Mutations in a nanobody designed against bacterial peptidase M15

Target, peptidase M15: MLESDFWEFIEYFKQQEFDCKCGCNTNNISEKLVRQLNNARFISGYSFKINSACRCENHNVSVGGSLDSSHKKGLAVDIAVVNSDMRYSILSTLIECGFSRIGIYKNFIHVDIDDDKPQDVIWYK

Starting nanobody (VHH): EVQLVESGGRLVRTGGSLRLSCAASGYTFRNYIYGWFRQAPGKEREVVAAIYSGRDRTWYADSVKGRFTISRDNAKNTVYLQMNSLKPEDTAVYYCARLKNLGGFIFDASGYEYWGQGTQVTVSS

Here is the predicted structure of the unmutated complex.
């Protein structure tokens, strides 16, 4: 869990936005990920609604997450996307801010900073 | 060589207006985040406004929101800070700075690599 003085540098997000959605309050979110998201939020001009971030093991299983999910490592978020303009702006901004792992889904964009996985990739579902 | 040069600081009365300029040289101006910072005597540098020159996205500290406007002129490689409704509390040395990279801390001095020499703004009662 990140210290309170770190969050003083983060304009657009609060710590609880990254809590596991199951209610267990697991929050192992990476400082680097939060910092890059804060900058992407600034550049894009869109509010980022975090649909999913940290996941405990039980929650990851319940949502069909992979065994090696970057969400369990605190290295991933899913950002809600509701239209094509929003998708374009968020996607292009994530790339500009140095994210190298991006998944495009119907209603959200997945982004992670998991160095144990292939880099410079965009996938879709 | 990368250079940032501020100008326009002077003495003004409470309620007055002033425009600061930050001329950038030695590199391609576009697609960077620039910040205006200020440092009052005995205090740390604090960010007052930031701009992303690539998409014209802006941010303001609460203490200056509604009174200050950051802007840019890409043809002149210049960032501006229009300061209206000035208060004695705005008295400080004002610095222009460029963010190290788009993954750095936008809203703290530690994220910035290149700094101008500063320009003094004094607001009299």
């Amino acid at each position: 869990m990140l210290e309170s003085d770190f969050w003083e540098f983060i304009e657009y997000f609060k710590q609880q936005e990254f809590d596991c959605k199951c209610g267990c309050n697991t929050n192992n979110i990476s400082e680097k990920l939060v910092r890059q998201l804060n900058n992407a939020r600034f550049i894009s001009g869109y509010s980022f609604k975090i649909n999913s971030a940290c996941r405990c093991e039980n929650h990851n299983v319940s949502v069909g997450g992979s065994l090696d999910s970057s969400h369990k490592k605190g290295l991933a978020v899913d950002i809600a996307v509701v239209n094509s303009d929003m998708r374009y702006s968020i996607l292009s901004t994530l790339i500009e801010c140095g994210f190298s792992r991006i998944g495009i889904y119907k209603n959200f964009i997945h982004v992670d900073i998991d160095d144990d996985k292939p880099q410079d990739v965009i996938w879709y579902k | 060589e990368v250079q940032l040069v501020e100008s326009g600081g002077r003495l003004v009365r409470t309620g007055g207006s002033l425009r600061l300029s930050c001329a950038a040289s030695g590199y391609t101006f576009r697609n960077y985040i620039y910040g205006w910072f200020r440092q009052a005597p005995g205090k740390e540098r604090e960010v007052v406004a930031a701009i992303y020159s690539g998409r014209d996205r802006t941010w303001y500290a609460d203490s200056v929101k509604g009174r200050f406007t950051i802007s840019r002129d890409n043809a002149k490689n210049t960032v501006y800070l229009q300061m209206n409704s000035l208060k004695p509390e705005d008295t400080a040395v004002y610095y222009c700075a460029r963010l190290k990279n788009l993954g750095g801390f936008i809203f703290d001095a530690s994220g910035y690599e290149y700094w101008g020499q500063g320009t003094q703004v004094t607001v009299s009662s």

The site is mostly helical, with some loop residues, and comprises target Phe6, Phe9 to Tyr12, and parts of Arg35 to Gly45 and Ser89 to Gly98. The nanobody meets it mainly through its CDR2 and CDR3 loops. Numbering is sequential along each chain, not by an antibody scheme, and all mutations are in the nanobody. Every structure and every effect on binding described here comes from computation, not experiment.

The first variant, Gly103→Arg with Gly104→Leu in CDR3, comes out ahead in the prediction and becomes the working design. The backbone hydrogen bonds from position 103 to target Arg35 and from 104 to target Asn39 persist, and Arg103 now rests against target Gln36. The added packing may help, as may the stiffening of a loop that loses its glycines.

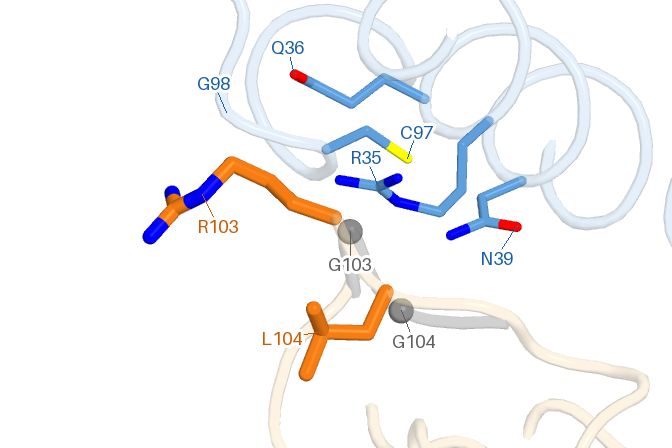
Gly103→Arg and Gly104→Leu near target Arg35, Gln36 and Asn39, with old side chains gray, new ones orange and target residues blue. These views use one predicted model apiece and draw its polar contacts as dashes; the text counts only contacts that most of the models share.

Leu104→Lys with Phe105→Pro leaves predicted affinity about the same and is not kept. Lys104 retains the backbone bond to target Asn39. Pro105 still meets target Arg35 but not Phe6 or Phe9, and nanobody Arg103 loses its backbone bond. The contacts do not explain why these losses cost so little.

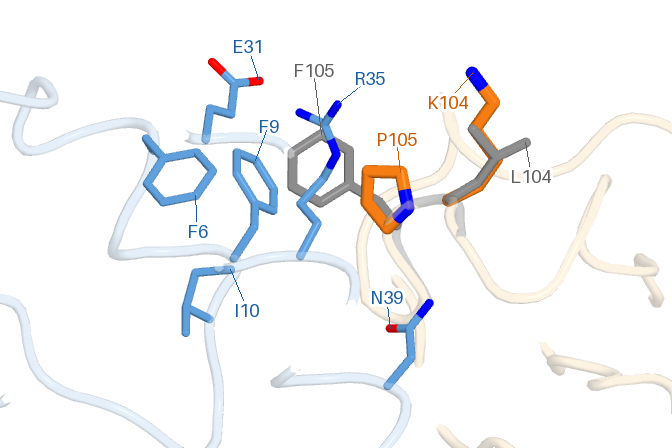
Leu104→Lys and Phe105→Pro near target Phe6, Phe9, Arg35 and Asn39.

Asn101→Asp with Asp108→Ser ranks better, and both mutations are carried forward. Position 101 has no stable target contact before or after, and Ser108 lies against target Phe9 as the aspartate did. A neutral side chain may suit that aromatic neighbor better than a charged one, although neither mutation is tested alone.

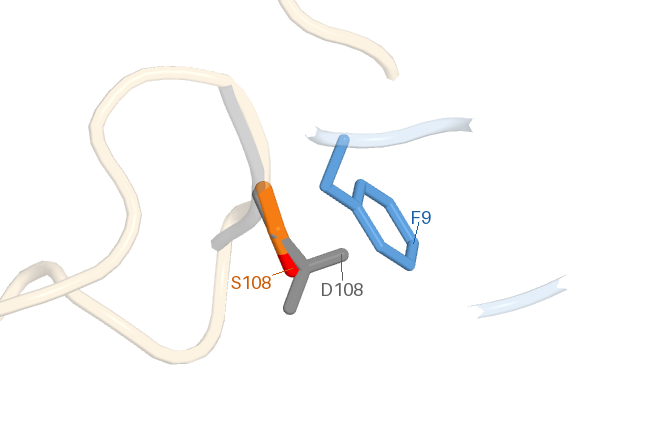
Asp108→Ser beside target Phe9.

Predicted affinity falls sharply with Arg103→Tyr and Ile106→Val, so the working design stands. Tyr103 keeps the contacts with target Arg35 and Gln36 and reaches Lys32, but misses Gly98, which the arginine by now touches. Val106 still meets target Asn39 and Phe42, while nanobody Leu102 parts from target Glu96. The rigid ring or the shorter valine may seat the loop less snugly.

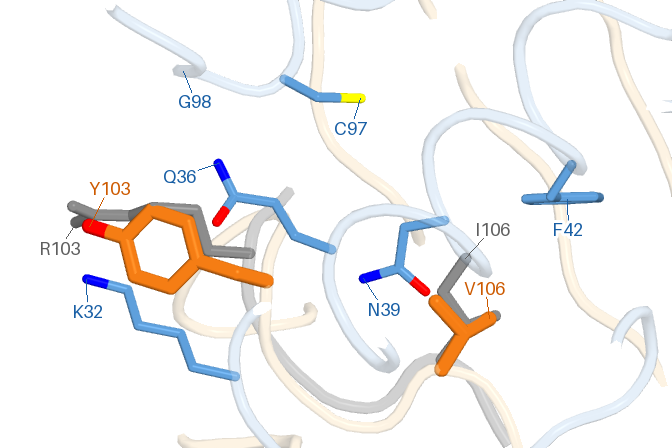
Arg103→Tyr and Ile106→Val near target Lys32, Gln36, Asn39 and Phe42.

Ile33→Val in CDR1, paired with Ser108→Tyr, ranks far worse and is dropped. The positions keep their respective target partners, Phe42 and Phe9. However, nanobody Phe105 shifts from target Phe6 to Ile10 and Asn38, and nanobody Arg103 loses its backbone bond, suggesting that CDR3 is displaced.

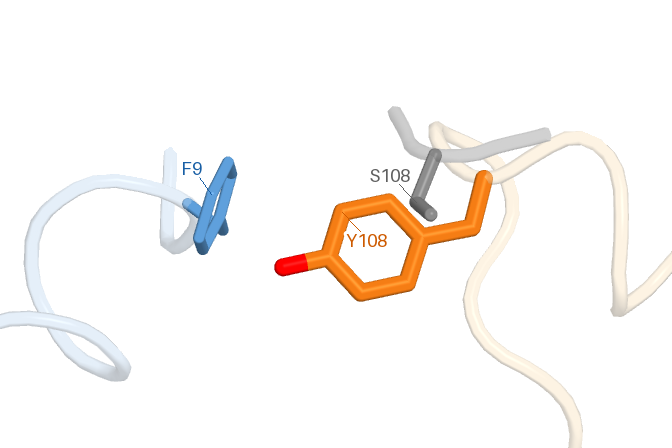
Ser108→Tyr beside target Phe9.

The combination of Ser53→Val, Lys100→Thr and Glu113→Asp is computed to be favorable and joins the working design. None of these positions, 53 in CDR2 and the others in CDR3, holds a lasting contact with the target before or after. Contacts therefore offer no explanation, though loop shape or overall charge could be involved.

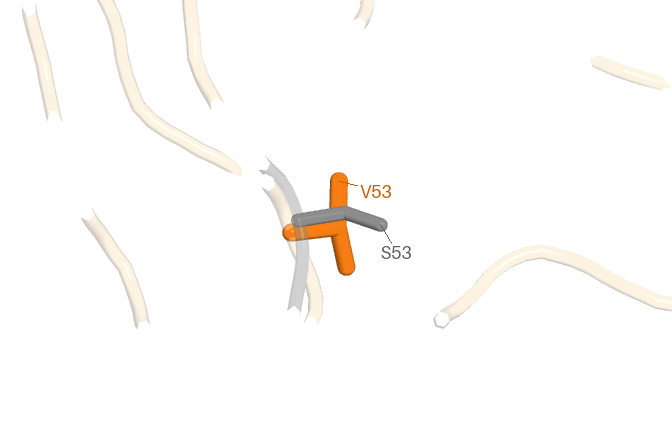
Ser53→Val, with no target residue near enough to be drawn.

A variant carrying Arg57→Gly, Arg103→Gly and Phe107→Tyr comes out far behind in the prediction and is not adopted. It cannot be placed reliably on the target, so its contacts are unknown. In the working design, Arg57 lies across target Phe42, Ile43 and Gly45 and hydrogen-bonds to the backbone of Ile43 and Ser44, while nanobody Phe107 meets target Glu11, Tyr12 and Phe42. Removing both arginine side chains plausibly takes support from CDR2 and CDR3 at once.

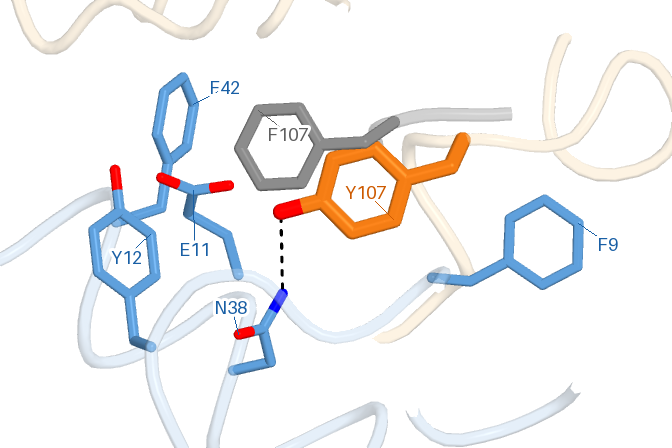
Phe107→Tyr near target Glu11, Tyr12 and Phe42.

Phe107→Asp with Ser108→Leu is computed to be strongly unfavorable and is discarded. Asp107 leaves target Glu11, Tyr12 and Phe42 and only grazes Phe9, which position 108 still contacts. Nanobody Trp59 also stops resting on target Glu11. A small, charged carboxylate is probably a poor match for a patch that is both aromatic and acidic.

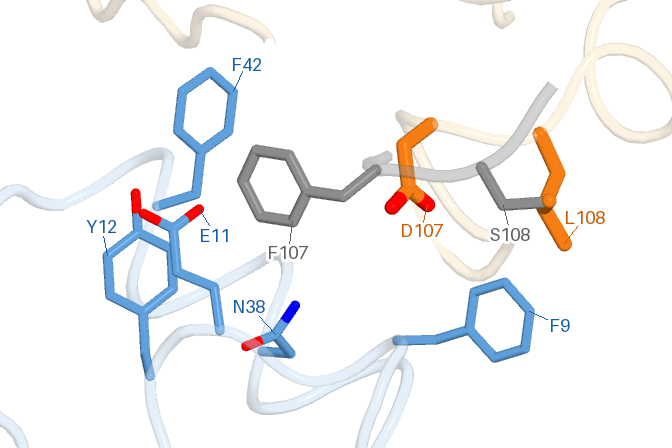
Phe107→Asp and Ser108→Leu near target Phe9, Glu11, Tyr12 and Phe42.

With Tyr52→Arg, Arg57→Trp and Phe107→Lys, the nanobody ranks far worse, and the working design is unchanged. No dependable model of the complex emerges. The mutations replace the tyrosine that touches target Ile43 and hydrogen-bonds to Glu96, the arginine that bonds to the target backbone, and the ring beside target Tyr12. Any of these losses could contribute.

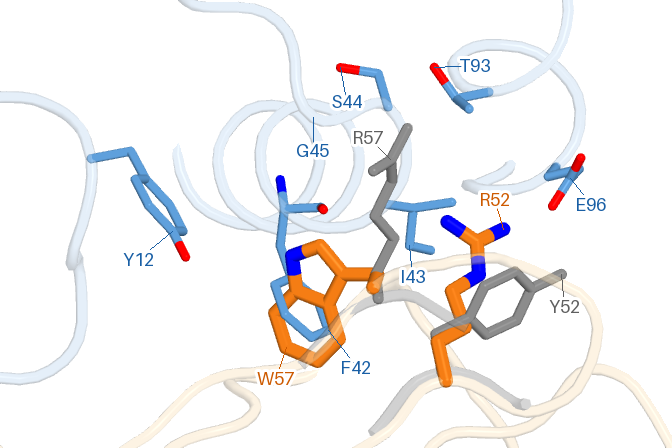
Tyr52→Arg and Arg57→Trp, laid onto the earlier design's pose, near target Phe42, Ile43, Ser44 and Glu96.

Arg103→Lys with Phe107→Tyr brings a large fall in predicted affinity and is set aside. Lys103 keeps target Gln36 but loses Gly98 and the backbone bond to Arg35. Tyr107 leaves the phenylalanine's partners for target Phe9 and a hydrogen bond to Asn38, and nanobody Arg57 no longer bonds to the target backbone. Even conservative substitutions can apparently rearrange contacts in another loop.

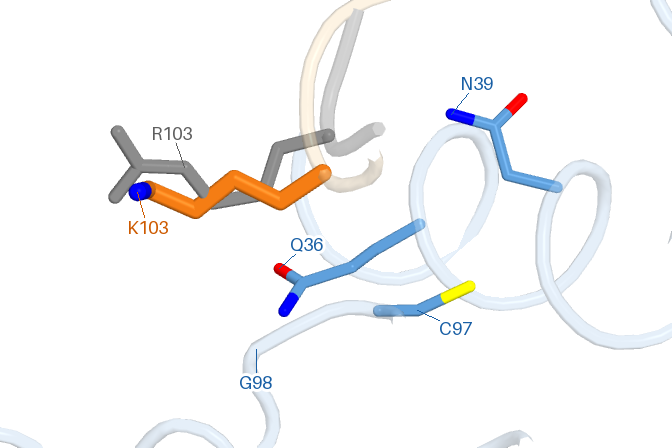
Arg103→Lys near target Gln36, Asn39 and Gly98.

Arg57→Trp with Thr58→Met also ranks far worse and is not retained. Trp57 covers target Ile43, Ser44 and Gly45 and still bonds to the Ile43 backbone, but gives up the bond to Ser44 and the contact with Phe42. Position 58 only brushes target Phe42 in either form. Arginine's several hydrogen-bond donors may fit this stretch of backbone better than an indole does.

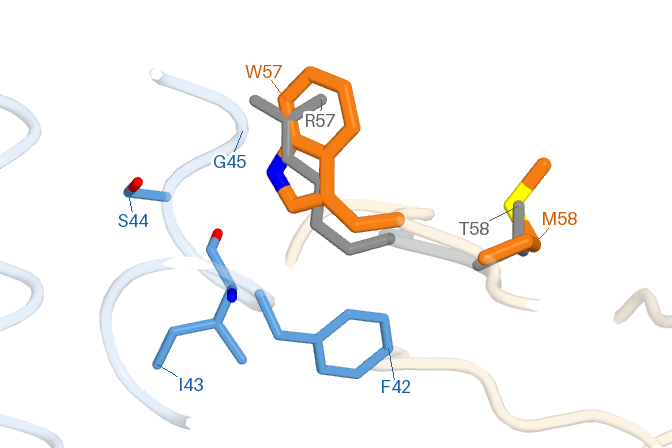
Arg57→Trp and Thr58→Met near target Phe42, Ile43, Ser44 and Gly45.

Pairing Thr58→Met with Phe107→Tyr puts the variant far behind in the prediction, and neither mutation is kept. Tyr107 again meets target Phe9 and bonds to Asn38, retaining Glu11 but leaving Tyr12 and Phe42. Nanobody Arg57 loses its bond to target Ile43, and nanobody Leu102 loses contact with target Ile43 and Glu96. The hydroxyl may draw the ring out of place, although the methionine could share responsibility.

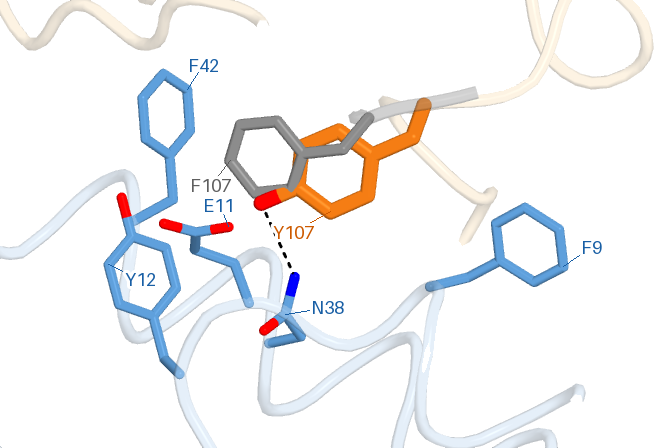
Phe107→Tyr near target Phe9, Glu11, Tyr12, Asn38 and Phe42.

Arg103→Ser with Phe105→Tyr ranks about level with the working design, which stays as it is. Ser103 preserves the backbone bond to target Arg35 and the contact with Gln36, though not Gly98. Tyr105 keeps target Phe6, Phe9 and Arg35 and adds a hydrogen bond to Glu31. That gain may offset the packing lost at nanobody positions 57, 102 and 103.

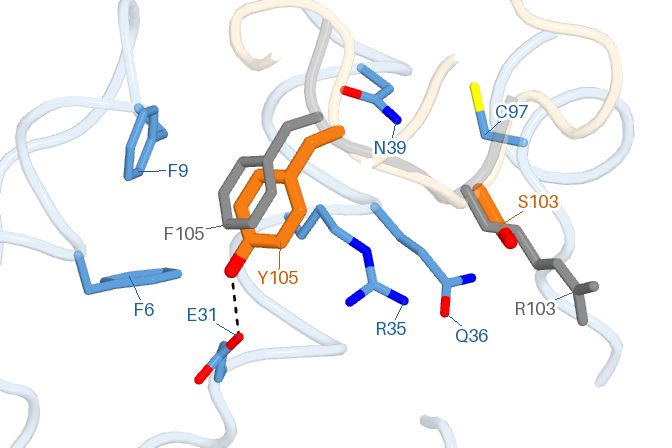
Arg103→Ser and Phe105→Tyr near target Phe6, Phe9, Glu31, Arg35 and Gln36.

Trp59→Met with Phe105→Asp is computed to be highly unfavorable and is rejected. Met59 still touches target Phe42 but lacks the tryptophan's packing and hydrogen bond with Glu11. Asp105 forms a salt bridge with target Arg35 while leaving Phe6 and Phe9. The new charge pair seems insufficient to repay the combined losses.

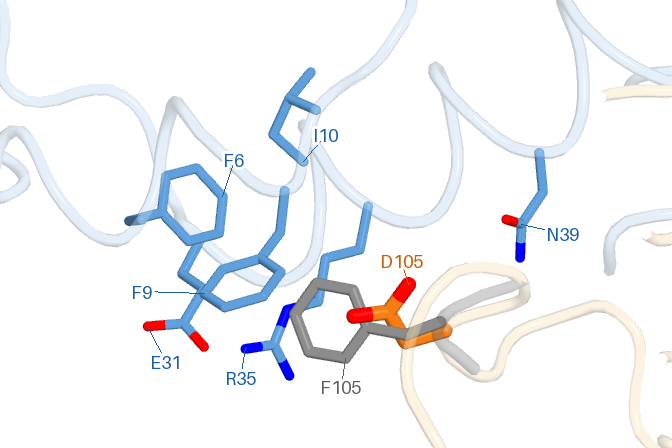
Phe105→Asp near target Phe6, Phe9 and Arg35.

With Leu104→Tyr and Phe105→Asn, predicted affinity falls steeply, and the working design is retained. Tyr104 keeps the backbone bond to target Asn39, Asn105 holds target Arg35 but not Phe6 or Phe9, and nanobody Arg103 loses its backbone bond. The Pro105 variant loses these same contacts with little effect, so they cannot be the whole explanation. A polar group at 105 or a bulky ring at 104 may carry its own cost.

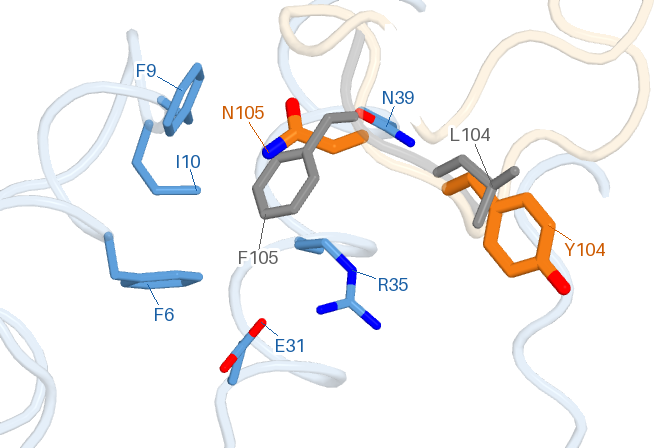
Leu104→Tyr and Phe105→Asn near target Phe6, Phe9, Arg35 and Asn39.

The best design overall carries Ser53→Val, Lys100→Thr, Asn101→Asp, Gly103→Arg, Gly104→Leu, Asp108→Ser and Glu113→Asp. It ranks far better than the starting nanobody, and its interface is predicted with confidence.

Final nanobody: EVQLVESGGRLVRTGGSLRLSCAASGYTFRNYIYGWFRQAPGKEREVVAAIYVGRDRTWYADSVKGRFTISRDNAKNTVYLQMNSLKPEDTAVYYCARLTDLRLFIFSASGYDYWGQGTQVTVSS

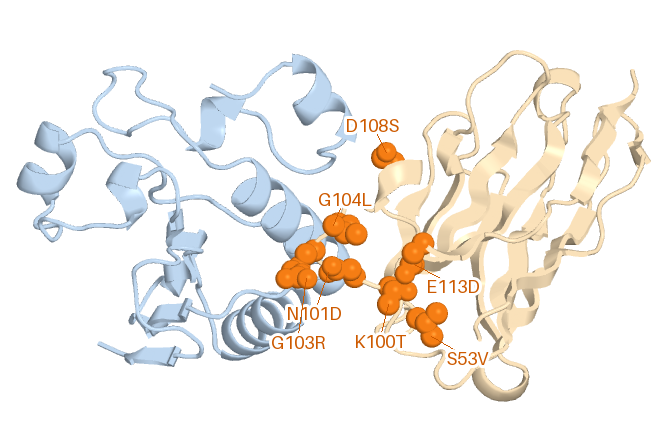
The final complex, with the target pale blue, the nanobody pale orange and the side chains that differ from the start as orange spheres.

Against this target, the predictions favor a binder that covers target Phe42 and Ile43 with large side chains and surrounds them with hydrogen bonds. In CDR2, Tyr52 and Arg55 engage target Glu96 by a hydrogen bond and a salt bridge, Arg57 bonds to the target backbone, and Trp59 spans target Glu11 and Phe42. In CDR3, the backbone of residues 102 to 104 bonds to target Arg35 and Asn39, while Leu102, Ile106 and Phe107 supply nonpolar packing. Arg103 and Leu104 together are preferred over glycines, and a small, neutral serine suits 108. Position 105 places phenylalanine against target Phe6 and Phe9, though variants with tyrosine or proline hold level.

The predictions disfavor variants that replace Arg57, Trp59 or Phe107, even with tyrosine at 107, and those with aspartate or asparagine at 105 or a bulky residue at 108. Because every variant combines mutations, these single-position preferences remain inferences. The favored changes preserve the existing contacts and adjust the residues around them.